Substitutions in a minibinder against Ferrimonas ZapC

The target is the cell division protein ZapC from Ferrimonas.

Target sequence: MYITPEPCWAWMYHHDEDKLALELGEDWLFLSPFSARHLIPDSLHGAAFSAQHADYYNDVLDRLRKQLPNSAPEVVQIALNLTAAHFFSLPMMPKSWFFQTSAHIAYACNGKLVELDTGSERARFAVVDGGEQSSLLMLLEQSLALGNKKTMKQFELIKVMNDRLSPCQSLKHRRIVAA

Starting binder sequence: SRPRKKEVKIEVEKDGEIVDAVGYLSEKGDFFVELSSNGFLIGFLLKNAKKTEISDDELISLINEFVELFQ

The predicted pose of the binder on its target:
Amino acid sequence: MYITPEPCWAWMYHHDEDKLALELGEDWLFLSPFSARHLIPDSLHGAAFSAQHADYYNDVLDRLRKQLPNSAPEVVQIALNLTAAHFFSLPMMPKSWFFQTSAHIAYACNGKLVELDTGSERARFAVVDGGEQSSLLMLLEQSLALGNKKTMKQFELIKVMNDRLSPCQSLKHRRIVAA
Amino acid sequence: SRPRKKEVKIEVEKDGEIVDAVGYLSEKGDFFVELSSNGFLIGFLLKNAKKTEISDDELISLINEFVELFQ
């Protein structure tokens, strides 16, 4: 079963874990993978889970559950991580040089799954923010080697020009595997 | 990754699927429940837990309560 936003949901920074977290009520706290060095300063002060946050979450959750065979808790984690990234990540410059250009121009909408090709492997990403020329993406694979001894870990963010995006093939039948 | 004082691992059936669940008490006194299905982990923290000790039965109960959250 998918969880839905409630009035008690609130962002807070968990200092002991050094991660942005979401209070889900009296008993439970969701821990995102994002640390303060990657987030806007407002993330350290907490924030209500606003109507805009709920609209984004519900939109990407609906899109993700249609594209992934993962269980509800797994899809919720991805949707909450996208929401955290969308509202709290620091601005990023594109780093498109790691990826091959695509013959397809996939117009990216939030929560859509896309693939990037390093020339050595293809990897799945979820769109955090789709722009006219570039998109902010979140890695769904356990890891991705970029070359030049650089590696992305699961849920890390990268911005790329849209001419790098391609549609995901057979997405409905491939489960996301945790790092 | 997180230092752990005590943990319990059980298999939990959810929607016809077997999911590995780990409940643990961190050294800082926080409770975590993590679910794994084919290697996928979800970390949650029980913010109201203020104990330095927890029994296996209590951890199993918390794991089951967490699974019910996704009813």

All structures and changes in binding described here are computed predictions, not laboratory measurements.

Phe70 to Leu, in the binder's helix, is predicted to be binding-neutral. Phe70 lies against target Ile3, Pro73 and Val76 and shares a backbone hydrogen bond with target Met1, whereas leucine rests only on Met1. Binder Lys14 and Val19 also come to touch Met1, which may offset the lost packing. The starting sequence remains the best design so far.

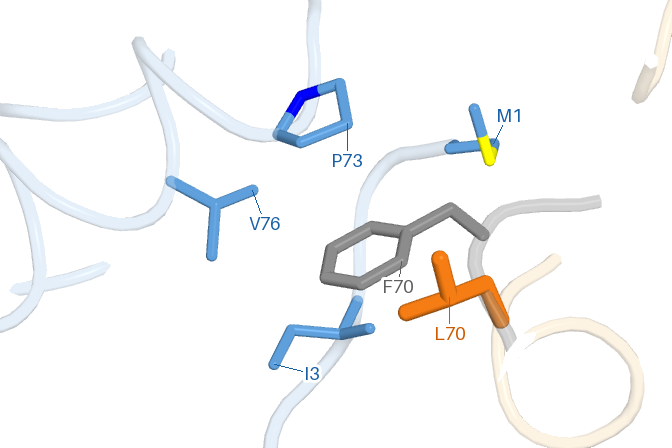
Phe70 to Leu, with the old side chain in gray, the new one in orange, and target Met1, Ile3, Pro73 and Val76 in blue. Only one of the repeated predictions is pictured each time, with dashes for its possible hydrogen bonds; only those that persist from model to model count as bonds in the text.

When introduced into the binder's fourth strand, Gly43 to Glu improves predicted binding. Glycine only grazes target Leu29, Phe30 and Leu31. Glutamate forms a salt bridge with target Lys19 and a backbone hydrogen bond with Leu31, so it probably both supplies a complementary charge and secures the pairing of the two strands. The substitution is carried forward.

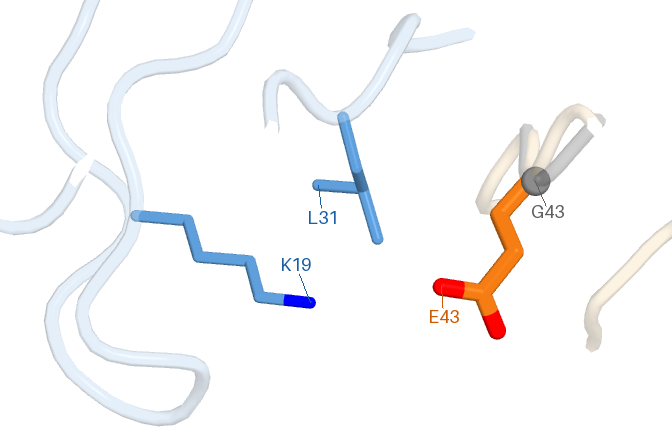
Gly43 to Glu, with target Lys19 and Leu31.

The loop mutant Lys28 to Arg shows a gain in computed affinity over the best design so far. Lysine hardly reaches target Asp16, while arginine hydrogen-bonds to its backbone, plausibly helped by its broad guanidinium group. Asp16 also gains a salt bridge with binder Lys50, although it now lies near the like charge of binder Asp30. Arg28 is retained alongside Glu43.

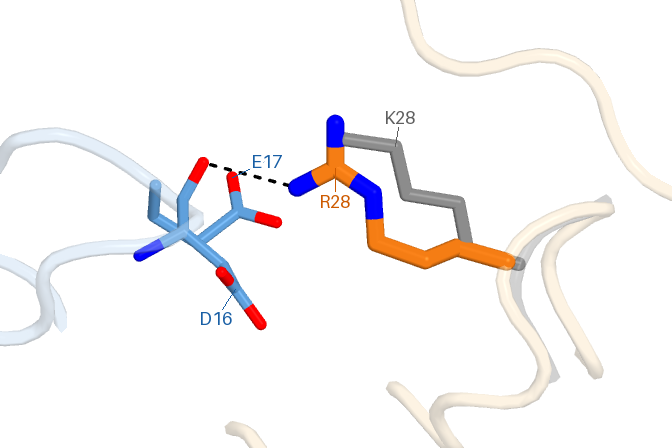
Lys28 to Arg, with target Asp16 and Glu17.

Glu43 to Gln is a predicted loss for binding. Glutamine is close to glutamate in size but uncharged, and it gives up the salt bridge to target Lys19 along with the backbone hydrogen bond and packing at target Leu31. Since both glycine and glutamine fare worse than glutamate, the negative charge appears to be what this strand position needs. Glu43 stays.

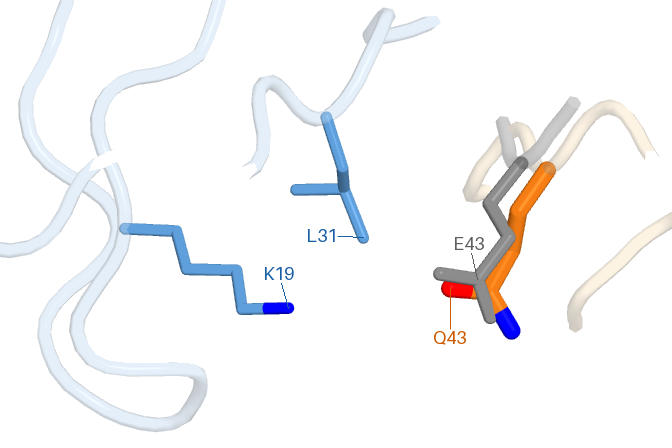
Glu43 to Gln, with target Lys19 and Leu31.

Placed in the binder's first strand, Lys14 to Ile is expected to improve binding. Lysine lies against target Met1, whereas isoleucine meets target Pro73, whose nonpolar ring probably suits a hydrophobic partner. Binder Leu35 also settles against Pro73, and binder Asp15 gains a hydrogen bond to the Met1 backbone. This mutant becomes the best design so far.

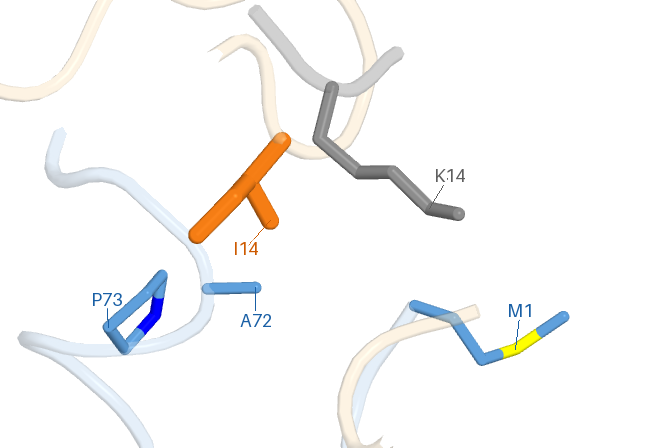
Lys14 to Ile, with the old binder laid onto the new pose and target Met1, Ala72 and Pro73 shown.

The fourth-strand mutant Ile42 to Glu shows a large loss in predicted affinity. Isoleucine fits among target Phe30, Pro73, Glu74 and Gln77, but glutamate keeps only a marginal contact with Gln77. The likely cost is twofold: hydrophobic packing disappears, and a negative charge arrives at a partly nonpolar site beside the acidic Glu74. Ile42 is kept.

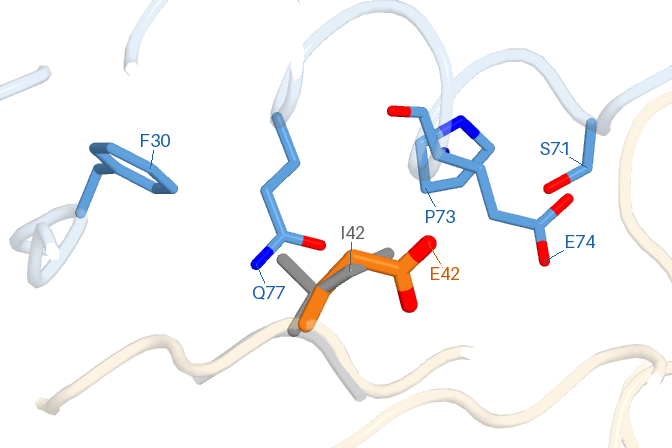
Ile42 to Glu, with target Phe30, Pro73, Glu74 and Gln77.

Phe70 to Asp, in the helix, is a large loss for modelled binding. Aspartate still touches target Met1 and Ile3, but loses Pro73, Val76 and the backbone hydrogen bond to Met1. Leucine also sheds contacts here without a penalty, so the damage more likely comes from placing a carboxylate against a nonpolar patch. The substitution is dropped.

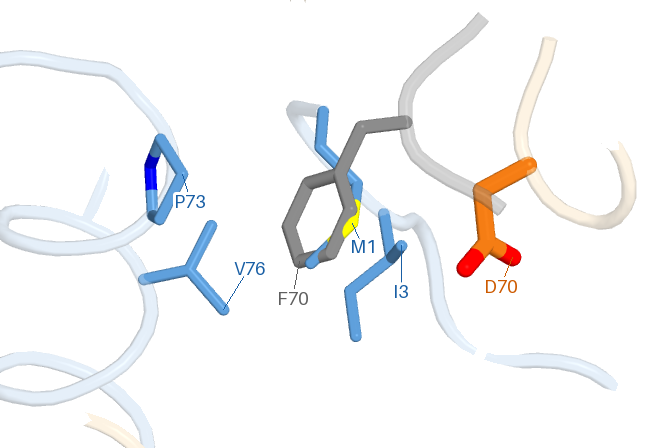
Phe70 to Asp, with target Met1, Ile3, Pro73 and Val76.

When introduced into the fourth strand, Ile42 to Thr is predicted to impair binding. Threonine touches and hydrogen-bonds to target Gln77, but lacks isoleucine's contacts with target Phe30, Pro73 and Glu74. The neighbouring binder Glu43 also loses its backbone hydrogen bond to target Leu31. The new polar bond apparently cannot replace the nonpolar packing, though a neutral residue costs less than glutamate does. Ile42 again stays.

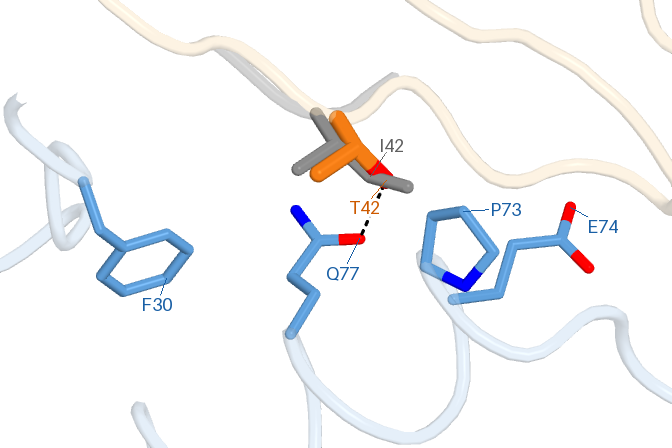
Ile42 to Thr, with target Phe30, Pro73, Glu74 and Gln77.

The third-strand mutant Phe32 to Asp shows a steep drop in computed affinity. The phenyl ring rests on target Glu17 and Leu31, whereas aspartate makes no lasting contact with the target. Binder Val33 also parts from target Trp28. A short acidic side chain presumably covers Leu31 poorly and may be repelled by target Glu17. Phe32 is retained.

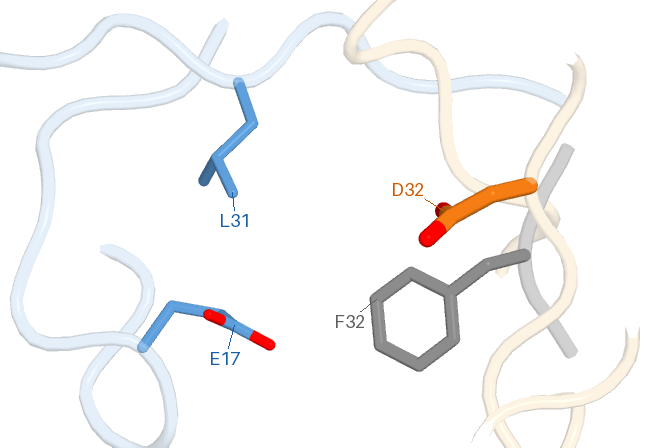
Phe32 to Asp, with target Glu17 and Leu31.

Phe40 to Leu, at the start of the fourth strand, is a predicted loss for binding. Phenylalanine sits against target Glu74, Ile78, Gln154 and Phe155. Leucine keeps Glu74 but otherwise shifts to target Ile176 and Ala178, and binder Gly39 loses its backbone hydrogen bonds to target Gln142 and Gln154. Hydrophobicity alone seems insufficient here, perhaps because the ring is needed to reach Ile78 and Phe155. The mutant is set aside.

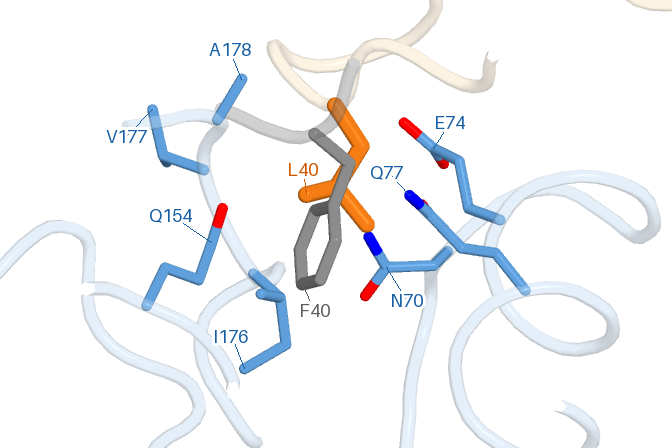
Phe40 to Leu, with target Glu74, Gln77, Gln154, Ile176 and Ala178.

Introduced into the loop after the first strand, Asp15 to Asn has essentially no effect on predicted binding. Aspartate hydrogen-bonds to the backbone of target Met1, while asparagine instead leans on Met1 and Ala72. The exchange appears to be even, suggesting that the charge is dispensable at this position. The best design so far keeps Asp15.

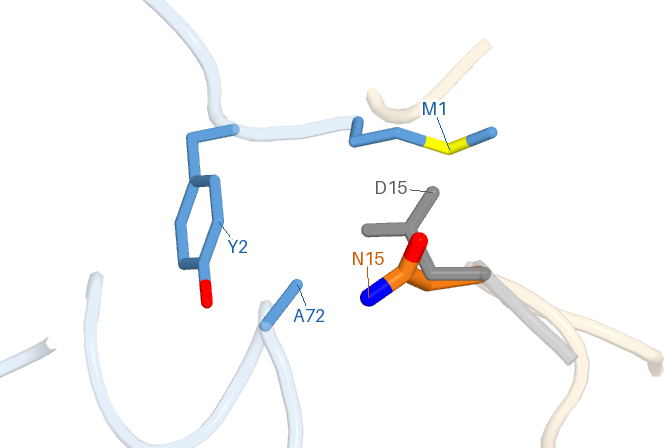
Asp15 to Asn, with target Met1, Tyr2 and Ala72.

The loop mutant Gly39 to Asn shows no clear change in modelled affinity. The glycine backbone hydrogen-bonds to target Gln142 and Gln154. Asparagine preserves the bond to Gln154 and lies against Gln142 instead of bonding to it. The loop thus seems to have room for this side chain without benefiting from it, and Gly39 remains.

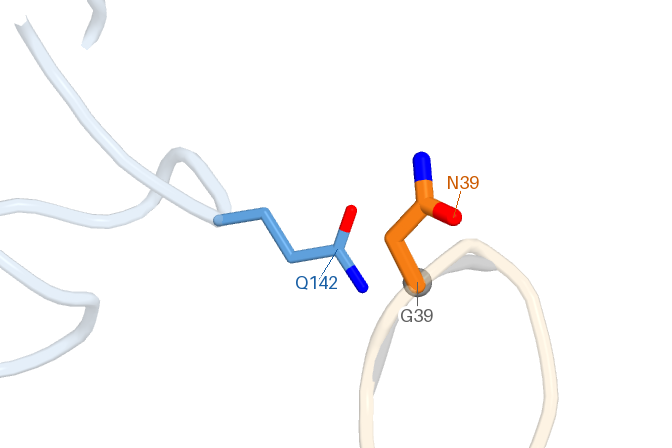
Gly39 to Asn, with target Gln142.

Ile42 to Met is computed to be binding-neutral. Methionine holds on to target Pro73 and Gln77, although it loses isoleucine's contacts with Phe30 and Glu74. Taken with the glutamate and threonine mutants, this suggests that the position needs a sizeable nonpolar side chain and is less particular about its shape. The substitution is not carried forward.

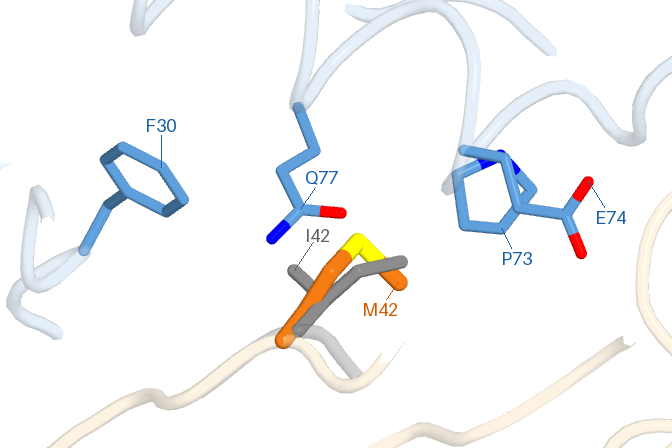
Ile42 to Met, with target Phe30, Pro73, Glu74 and Gln77.

When introduced into the fourth strand, Phe44 to Trp impairs predicted binding. Both rings contact target Leu24 and Phe30, so the local contacts do not explain the result. Elsewhere, hydrogen bonds are lost from binder Ser37 to target Glu74 and from binder Gly39 to target Gln142 and Gln154, which may mean that the larger indole shifts the binder's seating. Phe44 is kept.

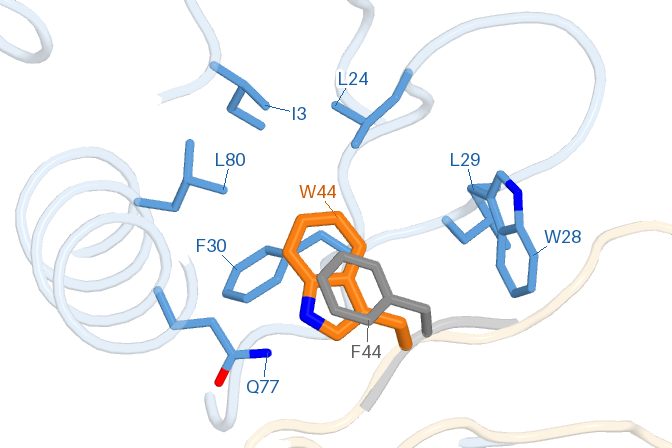
Phe44 to Trp, with target Leu24, Trp28, Phe30 and nearby residues.

The mutant Phe40 to Arg, in the same strand, shows a loss in predicted affinity. Arginine forms a salt bridge with target Glu74, hydrogen-bonds to Gln77 and touches Ile176, but gives up the ring's contacts with Ile78, Gln154 and Phe155. As with leucine, the hydrogen bonds of binder Gly39 also disappear. The new polar interactions appear to be worth less than the aromatic fit, and Phe40 stays.

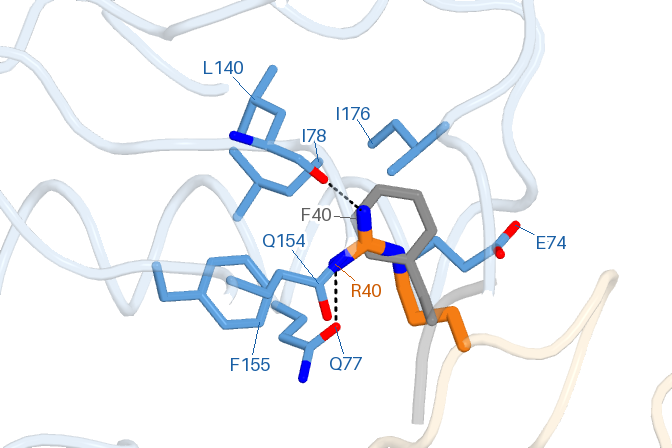
Phe40 to Arg, with target Glu74, Gln77, Ile78, Gln154, Phe155 and Ile176.

Phe66 to Val, in the helix, is a large gain for predicted binding. Both side chains contact target Trp28, but with valine, binder Leu62 also reaches Trp28 and binder Leu45 meets target Leu31. The smaller residue may let the helix settle more snugly around the tryptophan. Other contacts are lost, including that of binder Phe31 with Trp28, so the size of the gain is only partly explained. This mutant becomes the best design so far.

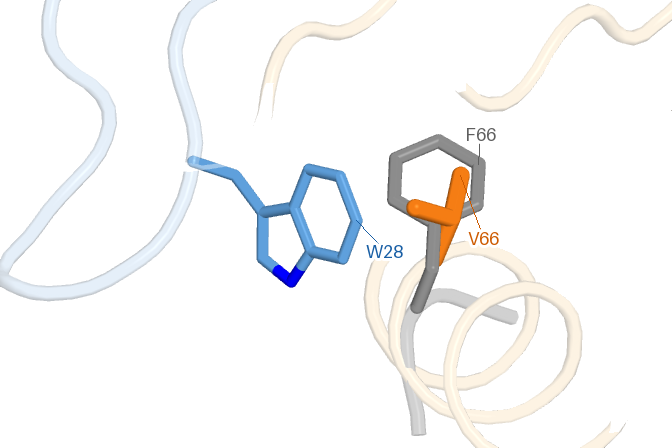
Phe66 to Val, with target Trp28.

Placed in the first strand, Ile14 to Phe has no appreciable effect on computed binding. Either side chain rests on target Pro73. Binder Leu69 gains a contact with target Trp28, while binder Asp15 loses its hydrogen bond to target Met1. A nonpolar partner for Pro73 seems to be enough, with no reward for extra bulk, and Ile14 is retained.

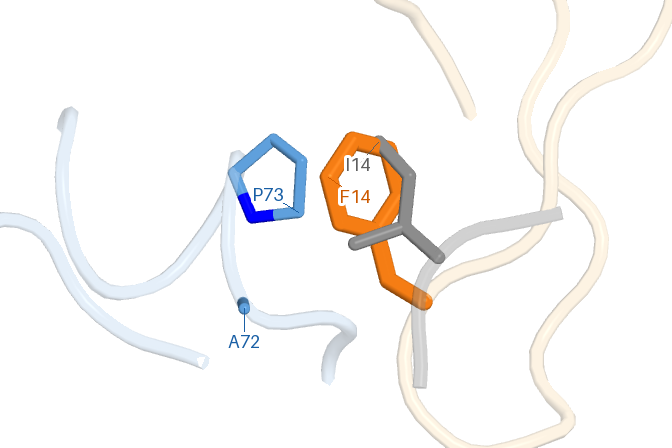
Ile14 to Phe, with target Ala72 and Pro73.

The fourth-strand mutant Leu46 to Val shows about the same predicted affinity as the best design so far. Leucine touches target Asp27 and Trp28, and the shorter valine keeps only Trp28. The contact with Asp27 therefore seems to add little while a nonpolar side chain still meets the tryptophan. Leu46 remains.

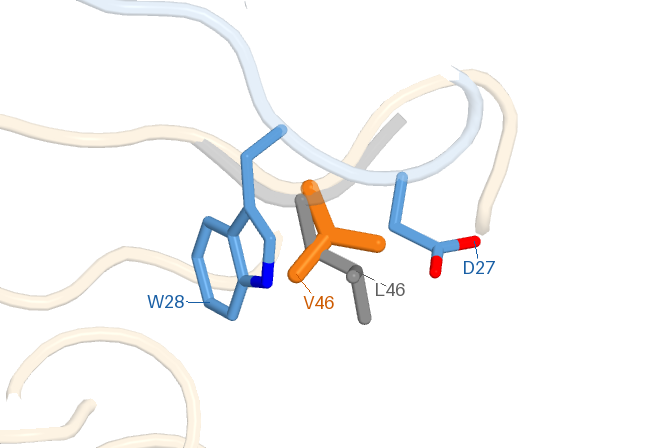
Leu46 to Val, with target Asp27 and Trp28.

The best design overall combines Lys14 to Ile, Lys28 to Arg, Gly43 to Glu and Phe66 to Val. Its predicted binding is far better than that of the starting design, and its interface is modelled with confidence.

Final binder sequence: SRPRKKEVKIEVEIDGEIVDAVGYLSERGDFFVELSSNGFLIEFLLKNAKKTEISDDELISLINEVVELFQ

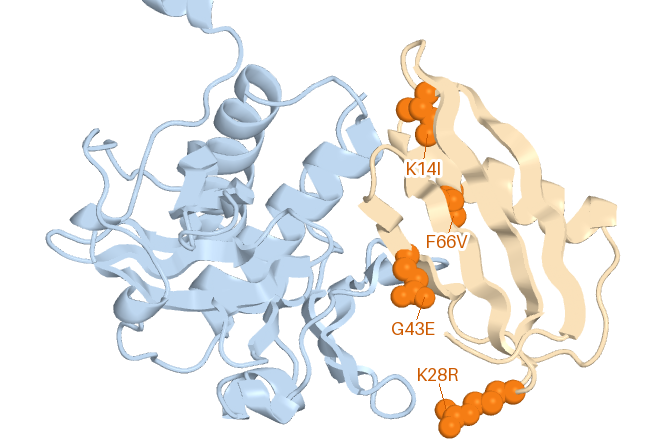
The whole final complex, with the target in pale blue, the binder in pale orange and the side chains that differ from the start as orange spheres.

The predictions favor a binder whose fourth strand pairs with the target backbone at Asp27, Leu29 and Leu31 and presents well-fitted side chains along its length. Binder position 40 does best with phenylalanine against target Ile78 and Phe155, position 42 with isoleucine or methionine, position 43 with glutamate facing target Lys19, and position 44 with phenylalanine against target Leu24 and Phe30. Around this strand, they favor binder Phe32 over target Leu31, nonpolar residues at positions 14 and 70 for the patch around target Met1 and Pro73, arginine at 28 for the backbone of target Asp16, and a compact valine at 66 beside target Trp28.

Binder positions 15, 39 and 46 tolerate the substitutions tried. The changes predicted to be most harmful put acidic residues at the nonpolar positions 32, 42 and 70. The predictions also argue against trading packing for polar bonds at 40 or 42, replacing the ring at 40 with leucine, and using an oversized side chain at 44 or 66.